The target was a bacterial BrnT family toxin.

Target sequence: MLLFEWDPNKAKENLEIHGVSFDEASSAFRDTLSLAIYDPLHSEEEDRFVLIGNSHKDRLLVVVHTERGDNVRLISARKASKKERKQYEENAKRSGHA

Starting nanobody, numbered sequentially along the chain: QLQLVESGGGLVQAGGSLRLSCTASGRWDRMGWFRQGPGKEREFVALIKWIGGITLYADSVKGRFTISRDNAKNTLYLQMNSLKSEDTAVYYCAARPVYYDFAHQDYYWGKGTRVTVSS

Here is the predicted structure of the unmutated complex.
Amino acid sequence: MLLFEWDPNKAKENLEIHGVSFDEASSAFRDTLSLAIYDPLHSEEEDRFVLIGNSHKDRLLVVVHTERGDNVRLISARKASKKERKQYEENAKRSGHA
Amino acid sequence: QLQLVESGGGLVQAGGSLRLSCTASGRWDRMGWFRQGPGKEREFVALIKWIGGITLYADSVKGRFTISRDNAKNTLYLQMNSLKSEDTAVYYCAARPVYYDFAHQDYYWGKGTRVTVSS
Repeated sequence: MLLFEWDPNKAKENLEIHGVSFDEASSAFRDTLSLAIYDPLHSEEEDRFVLIGNSHKDRLLVVVHTERGDNVRLISARKASKKERKQYEENAKRSGHA
Repeated sequence: QLQLVESGGGLVQAGGSLRLSCTASGRWDRMGWFRQGPGKEREFVALIKWIGGITLYADSVKGRFTISRDNAKNTLYLQMNSLKSEDTAVYYCAARPVYYDFAHQDYYWGKGTRVTVSS
């Protein structure tokens, strides 16, 4: 079972700045077409990841997160850029398994 | 170095069961199984995502096949029950690494393991 955690103050700030709640961000992890990469800014000292995936509100999100055992710790979330959307769509064509 | 090592294929009678294994070193975004039957194109069988553990199955195998993984052993399994002659194929383990940018989308593939279901 996948469990999510986050700092409540960071969640509030993220909603104010980006218009994305962390509850919505967590739903992007259920997108079978989602992709994860290593966060290029945190490659050495911390396994931090960036996921791109569709939320339950049908918005494509970019979600920065880290692993805590079986838990996913959410760090930030925003809507995907046009470039990021193109990359997501290209992968969906290759996967063919929605 | 990313490597996929498959095992578990063989000959089985219709109605029987087999369990395929695929050992993979490294960090994977998702892993799955594909198959190629005689004279057919390779087709999707099942996958499991690393984050969330979400599974997806082809309609032809739903309810009969179960994909799972053992994180401690870095091993992917495909439990195949109620096998039919139509399941005869070479089964390929496939995995997508966690890359450093979204532009890399390619899967790595095993060499395949043959499953033959006899009447």

All structures and outcomes described here were computed, so they are plausible predictions that no experiment has checked.

## Design 1: Q105P

Binder Q105, which rested against the target's helical residues N91 and R94, was changed to proline. Predicted affinity fell sharply, and the variant could not be placed reliably on the target. Proline lacks glutamine's side-chain amide and restricts the backbone, so it may have both removed contacts and distorted the loop. The starting design remained the running best.

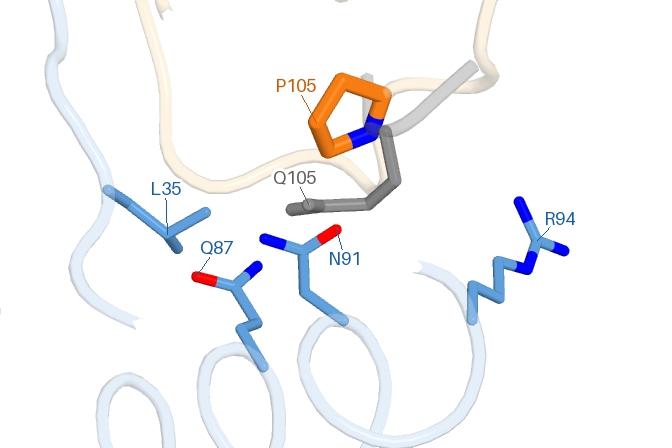
Q105P near target L35, Q87, N91 and R94, with the old side chain in gray, the new one in orange and target residues in blue. The close-ups each come from a single predicted structure, whose polar contacts are dashed; the text follows the consensus of the predictions, so the two can differ.

## Design 2: V98L

V98L lengthened a binder side chain that lay against the target's strand residues I37, Y38 and F49. Predicted affinity rose, making this the running best. Leucine kept those contacts and reached target A36, probably filling the hydrophobic patch more completely. Binder D29 also settled against A36, while binder R96 and Q105 gained hydrogen bonds to the target backbone at A36 and N91, respectively.

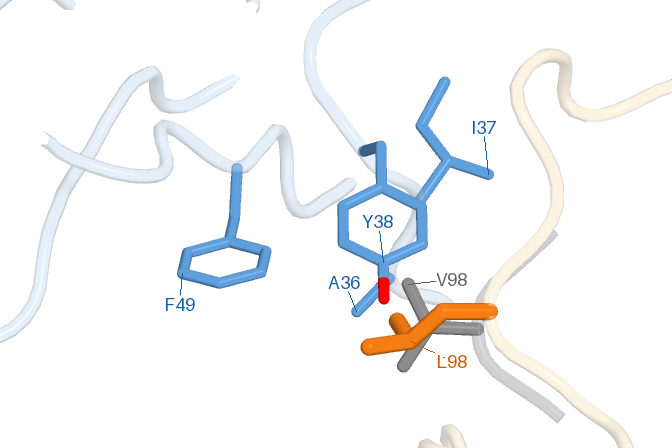
V98L beside target A36, I37, Y38 and F49.

## Design 3: W50R + R96K

Binder W50 touched target F49 and E67, while binder R96 lay on target L35 and hydrogen-bonded to the backbone of A36. With W50R + R96K, predicted affinity rose, and both mutations joined V98L in the running best.

R50 formed a salt bridge with target E67, which binder R27 gave up, whereas K96 only grazed target L35 and N91. Binder I51 gained contact with target L2 and E67, and binder K49 bonded to the backbone of target D31. The new charge pair may have outweighed the losses at position 96, but neither mutation was tested alone.

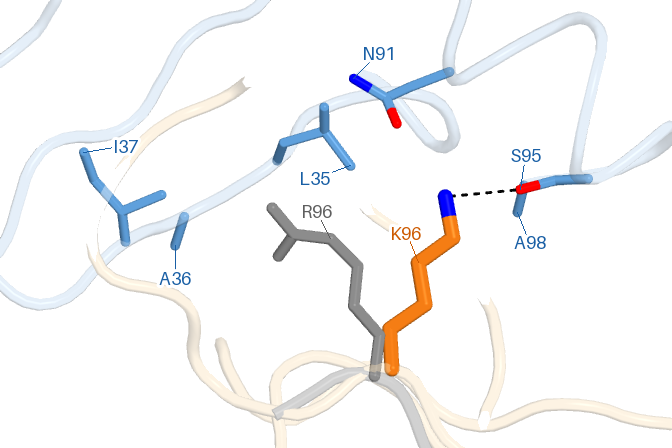
R96K near target L35, A36, I37 and N91.

## Design 4: R30V + K49D

R30V + K49D replaced two basic binder residues that hydrogen-bonded to the backbone of target S34. K49 also bonded to the S34 side chain and the backbone of target D31, and touched T32. Predicted affinity fell far below the running best, and no dependable pose emerged. Neither new side chain can donate those hydrogen bonds, and aspartate may have been repelled by target D31, although the two effects could not be separated.

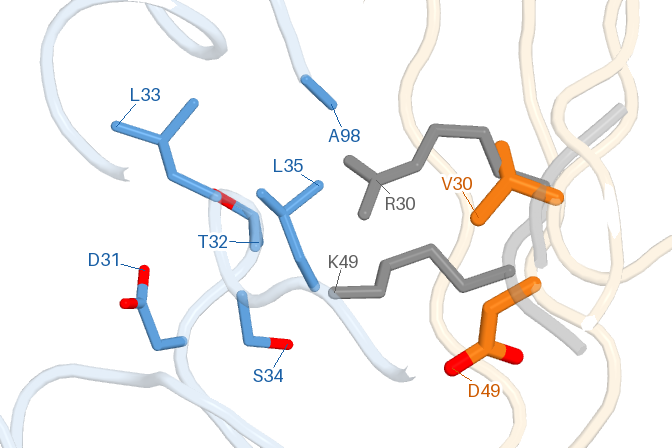
R30V + K49D laid onto the earlier design's pose, near target D31, T32, L33 and S34.

## Design 5: L98W

Binder L98, seated among target A36, I37, Y38 and F49, was enlarged to tryptophan. The result was a steep fall in predicted affinity. The arrangement of the complex became uncertain, so new contacts could not be assigned. A patch that preferred leucine to valine probably still had too little room for a rigid double ring.

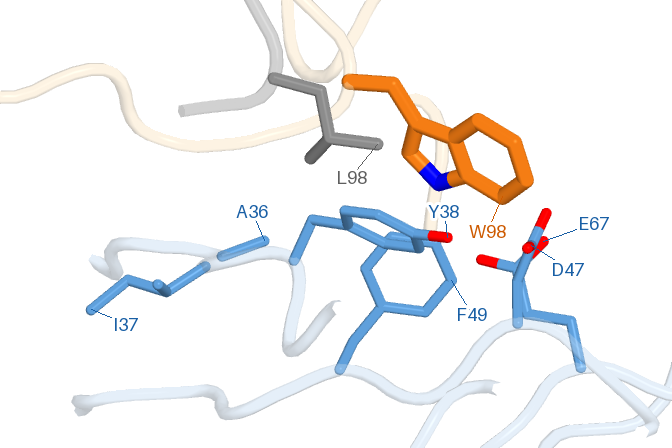
L98W among target A36, I37, Y38 and F49.

## Design 6: I51Y

I51Y put an aromatic ring where the binder's isoleucine met target L2, F29 and E67. Predicted affinity fell heavily, leaving no trustworthy pose. Tyrosine is larger and carries a polar hydroxyl, and either feature could have suited this largely nonpolar site poorly.

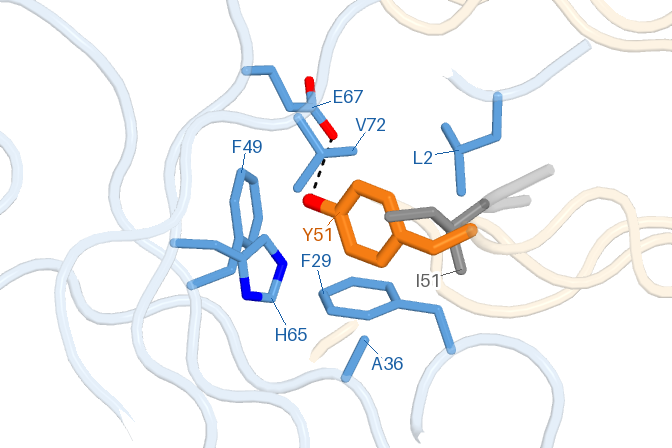
I51Y near target L2, F29, H65 and E67.

## Design 7: Y100Q

Binder Y100 leaned on target Y38 and P40 before it was exchanged for glutamine. Predicted affinity was essentially unchanged, and the running best kept its tyrosine. Q100 touched only P40, while binder I51 picked up target V72. The ring's contact with Y38 therefore seemed to contribute little, or to be easily offset.

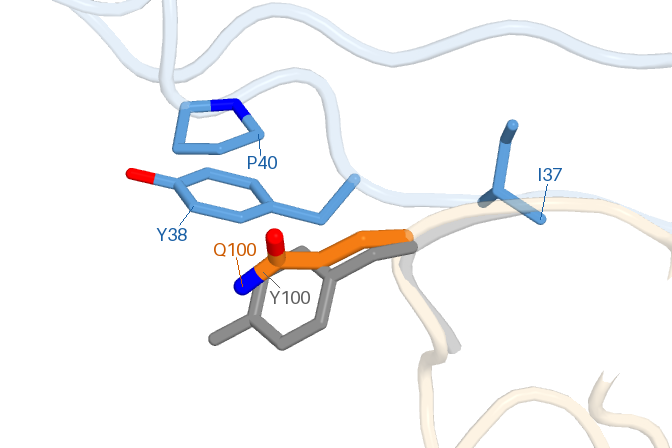
Y100Q beside target I37, Y38 and P40.

## Design 8: R30K + K96R

R30K + K96R swapped two basic binder residues, returning position 96 to its starting identity. R30 had hydrogen-bonded to the backbone of target S34, and K96 had scarcely reached target L35 and N91. Predicted affinity rose, so the running best now carried R30K + W50R + V98L.

K30 preserved the S34 bond, and R96 recovered its contact with L35 and its bond to the backbone of target A36. Binder L47, K49 and I54 gained packing against target H97, S34 and T32, respectively, though K49 lost its bond to target D31. Arginine's longer reach at 96 was a plausible cause of the gain, but K30 may have shared in it.

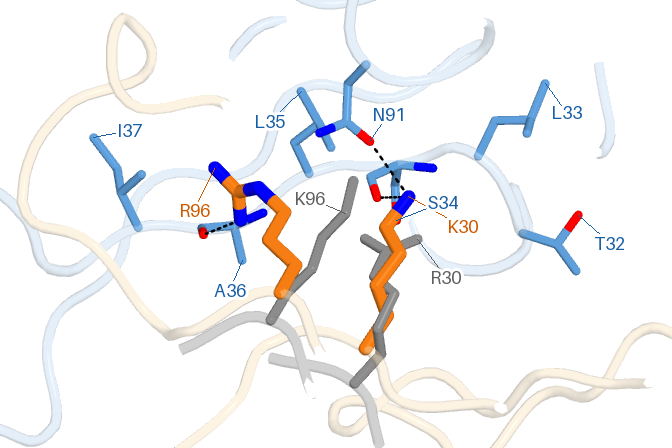
R30K + K96R along target S34, L35 and A36, with N91 nearby.

## Design 9: I51M + F102M

In the running best, binder I51 touched target L2, F29, H65 and E67, and binder F102 nestled among target L35, A36, I37, V50, I52 and Q87. Changing both to methionine made predicted affinity fall sharply. M51 lost H65, and M102 lost A36 and V50. Both sites stayed hydrophobic, which suggested that shape and rigidity mattered at one or both.

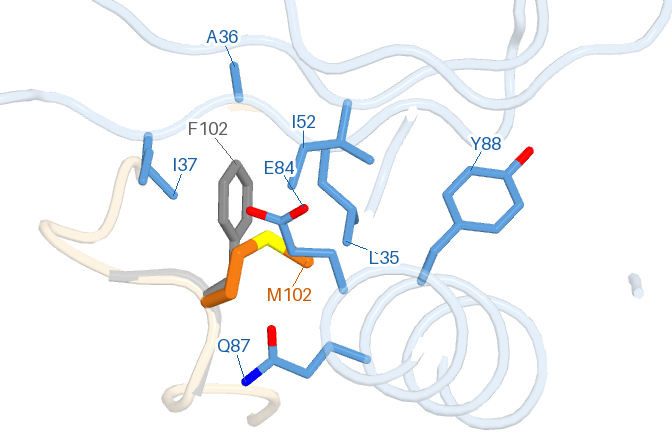
F102M among target L35, A36, I37, I52 and Q87.

## Design 10: I51V + F102L

I51V + F102L placed smaller side chains at the same binder positions, which faced the target patches around F29 and I52. Predicted affinity held about level, and neither mutation was kept. V51 touched only target F29, while L102 met target L35, I52, E84 and Q87. Binder I54 lost its contacts, and binder K30 gained a bond to the backbone of target T32.

The contacts did not explain why this pair fared so much better than the methionines. Branched side chains, having less flexibility to lose, may have been easier to accommodate.

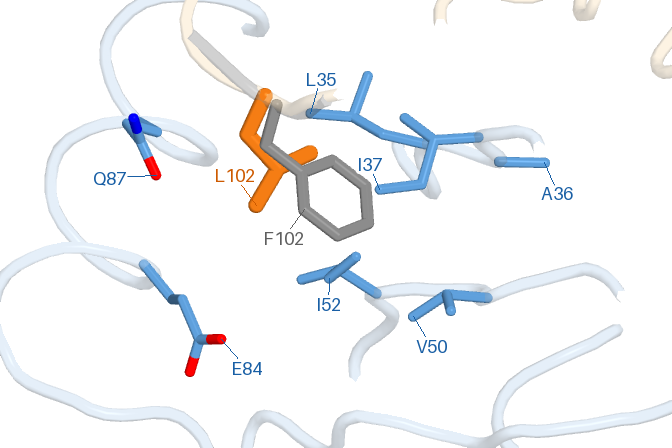
F102L near target L35, I52, E84 and Q87.

## Design 11: D106E

Binder D106, which formed a salt bridge with target R94, was lengthened to glutamate. Predicted affinity hardly moved, and the running best stood. E106 made only marginal contact with R94, and binder Y100 gained target S43. The salt bridge was probably a minor contributor, as charge pairs often are when water competes for them.

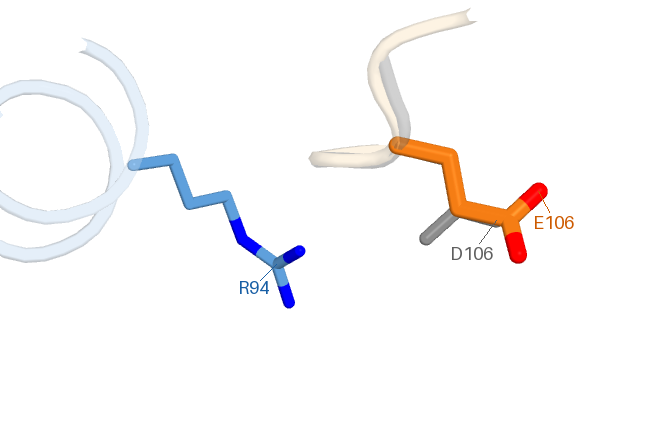
D106E beside target R94.

## Design 12: R50W + Y99G

Binder R50 paired with target E67, and binder Y99 shared a backbone-to-backbone hydrogen bond with target Y38. R50W + Y99G brought a large fall in predicted affinity.

W50 hydrogen-bonded to E67, binder R27 resumed the salt bridge, and binder I51 lost target L2 and E67. G99 retained the backbone bond, but glycine may have loosened the loop carrying binder L98 and F102. Either mutation could have driven the loss.

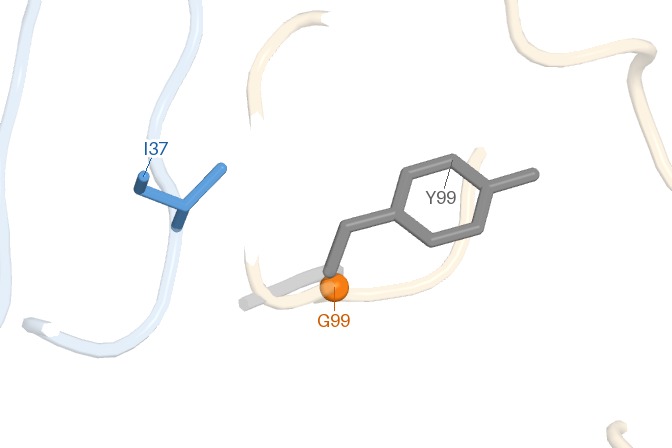
Y99G beside target I37.

## Design 13: T55V + Y99R

T55V + Y99R altered a binder threonine that just brushed target T32 and the tyrosine whose backbone bonded to target Y38. Predicted affinity fell, though less severely than in the previous design.

V55 had no consistent partner, and R99 kept the backbone bond. Farther along the loop, binder Q105 lost its bonds to the target backbone at Q87 and N91, while other bonds to N91 appeared. Tyrosine at 99 may have helped shape this loop, but an effect of T55V could not be excluded.

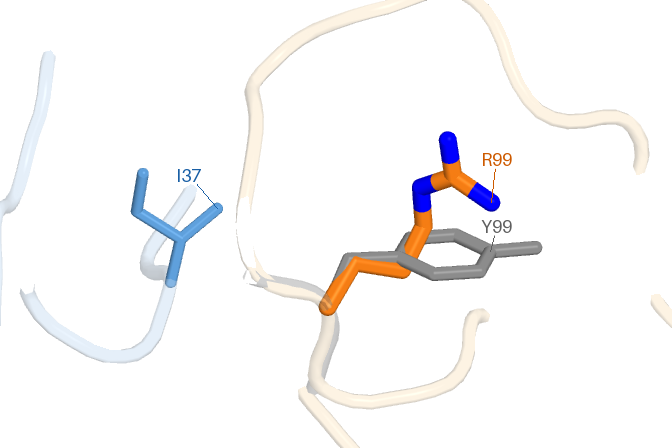
Y99R beside target I37.

## Design 14: D101L + F102Y

Binder D101 lay at the fringe of target I37, and binder F102 filled the hollow lined by target L35, A36, I37, V50, I52 and Q87. After D101L + F102Y, predicted affinity fell steeply. L101 packed against I37, but Y102 was left skimming target E84 and Q87. The cost of burying a hydroxyl among nonpolar residues probably displaced the ring, although removing the aspartate could also have reshaped the loop.

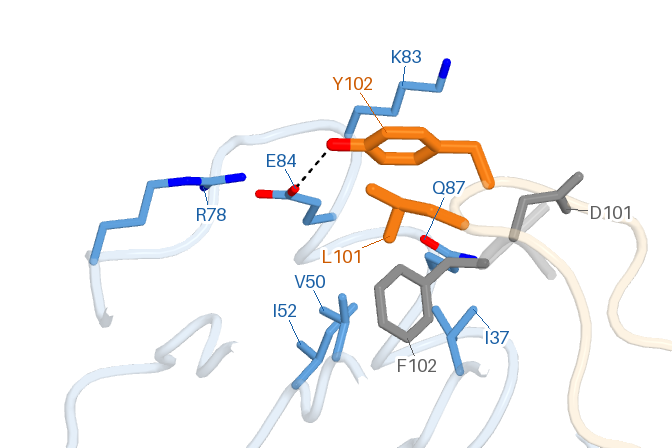
D101L + F102Y near target I37, V50, I52, E84 and Q87.

## Design 15: I51R + Q105S

Binder I51 sat against target L2, F29, H65 and E67, while binder Q105 hydrogen-bonded to target Q87 and N91 and touched R94. Predicted affinity fell a long way with I51R + Q105S.

R51 gained a hydrogen bond to H65 and a salt bridge with E67, but lost L2. S105 bonded only to R94, and binder Y107 lost its hold on N91. The new polar pairs apparently could not repay the cost of a charge in a nonpolar site, a weaker grip on the helix, or both.

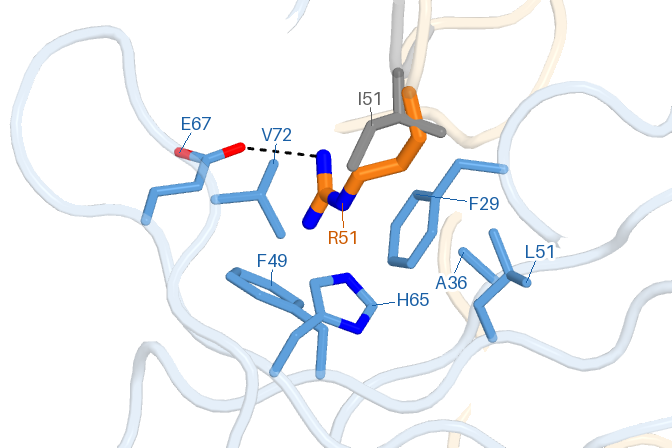
I51R near target F29, H65 and E67.

## Design 16: L98I + Y99P

L98I + Y99P changed the binder segment that covered target A36, I37, Y38 and F49 and paired with the Y38 backbone. Predicted affinity fell drastically, and no convincing complex was obtained. Proline has no backbone NH and limits the chain's shape, so it may have disrupted that pairing. Isoleucine, branching closer to the backbone, may also have fitted less well than leucine.

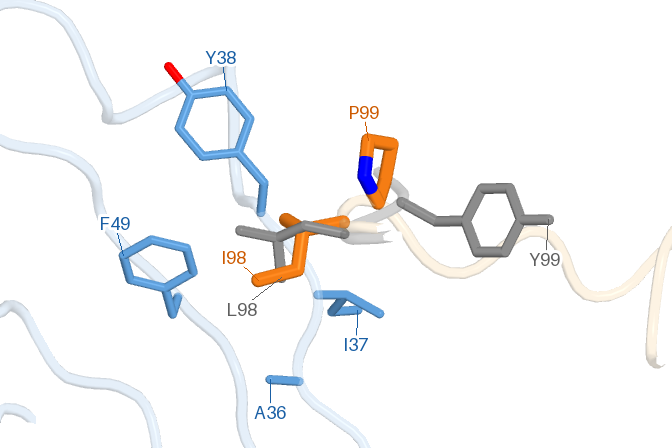
L98I + Y99P along target A36, I37, Y38 and F49.

## Design 17: K49M

Binder K49 lay against target S34 and hydrogen-bonded to both its backbone and its side chain. On replacement with methionine, predicted affinity fell sharply. M49 merely touched target T32, and a new bond from binder K30 to the T32 backbone did not compensate. Because methionine is roughly lysine's size, the loss pointed to the charged, hydrogen-bonding tip as the important feature.

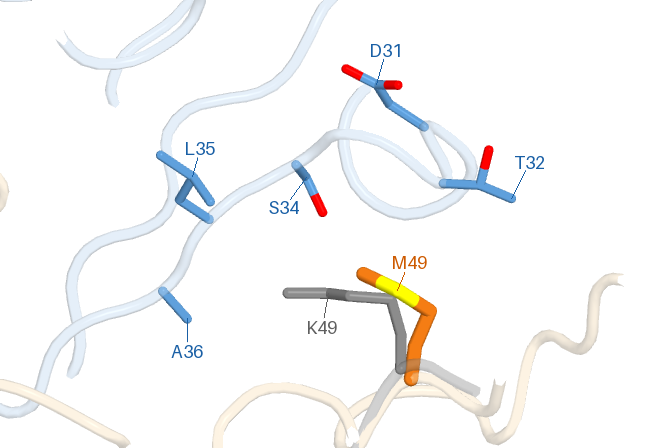
K49M near target D31, T32 and S34.

## Design 18: L56I + L98W

Binder L56 contacted target H97, and binder L98 occupied the patch formed by target A36, I37, Y38 and F49. With L56I + L98W, predicted affinity fell far short of the running best.

The binder shifted, bringing I56 onto target T32 and leaving W98 with only A36 and F49. Binder D29 also lost its grip on A36. Since L98W alone had already caused a large fall, its bulk was the likelier cause.

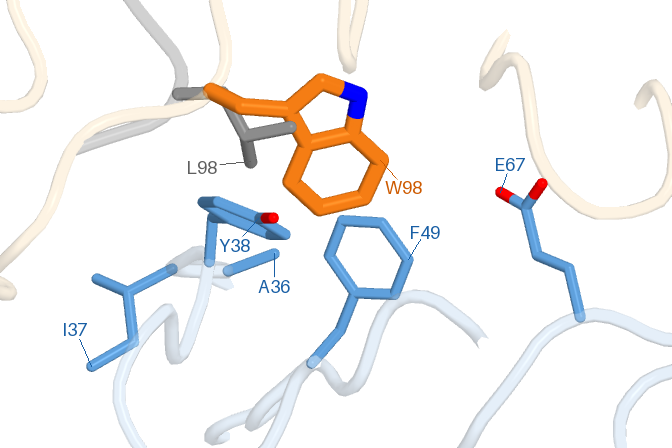
L98W near target A36, I37, Y38, F49 and E67.

## Design 19: L47F

Binder L47, which touched H97 near the end of the target chain, became phenylalanine. Predicted affinity stayed about the same, and the mutation was not carried forward. F47 rested on target S95 instead, and binder Y100 gained target S43. This edge of the interface seemed able to trade one modest contact for another.

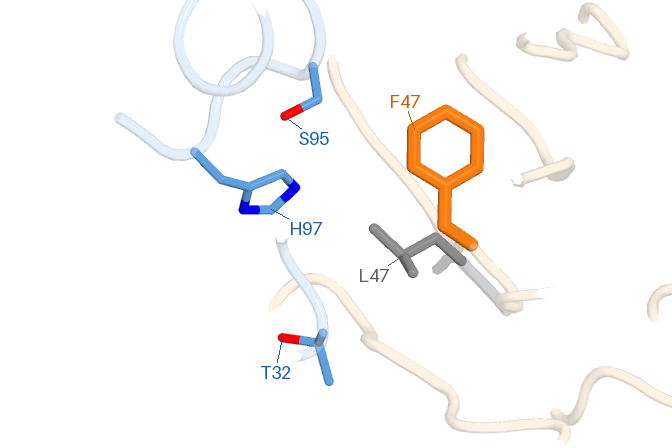
L47F near target T32, S95 and H97.

## What the predictions favored

Design 8 was the best overall. It carried R30K + W50R + V98L, and its predicted affinity was far above that of the start, with a confidently modelled interface.

Final sequence: QLQLVESGGGLVQAGGSLRLSCTASGRWDKMGWFRQGPGKEREFVALIKRIGGITLYADSVKGRFTISRDNAKNTLYLQMNSLKSEDTAVYYCAARPLYYDFAHQDYYWGKGTRVTVSS

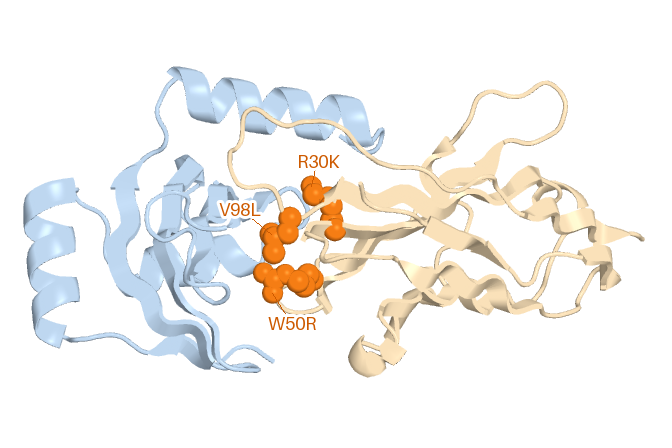
The final complex, with the target in pale blue, the binder in pale orange and the side chains of R30K + W50R + V98L as orange spheres.

The predictions favored well-fitted hydrophobic side chains at three binder positions. Leucine at 98 suited target A36, I37, Y38 and F49 better than valine or tryptophan did. Isoleucine at 51 covered the patch around target F29, and phenylalanine at 102 filled the hollow around target I52, although valine and leucine were tolerated there as a pair.

Around these, the preferred polar residues often engaged the target's backbone: binder K30 and K49 at target S34, binder D29 and R96 at target A36, and binder Q105 at target Q87 and N91. The backbone of binder Y99 paired with target Y38, and arginine at binder position 50 complemented target E67. Binder positions 47, 100 and 106 accepted the substitutions tried without a clear gain.

The clearest things to avoid in the binder were tryptophan at 98, tyrosine at 51, proline at 105 and loss of the lysine at 49. Paired mutations also cautioned, less conclusively, against tyrosine at 102, a charge at 51, methionines at 51 and 102, and replacing Y99.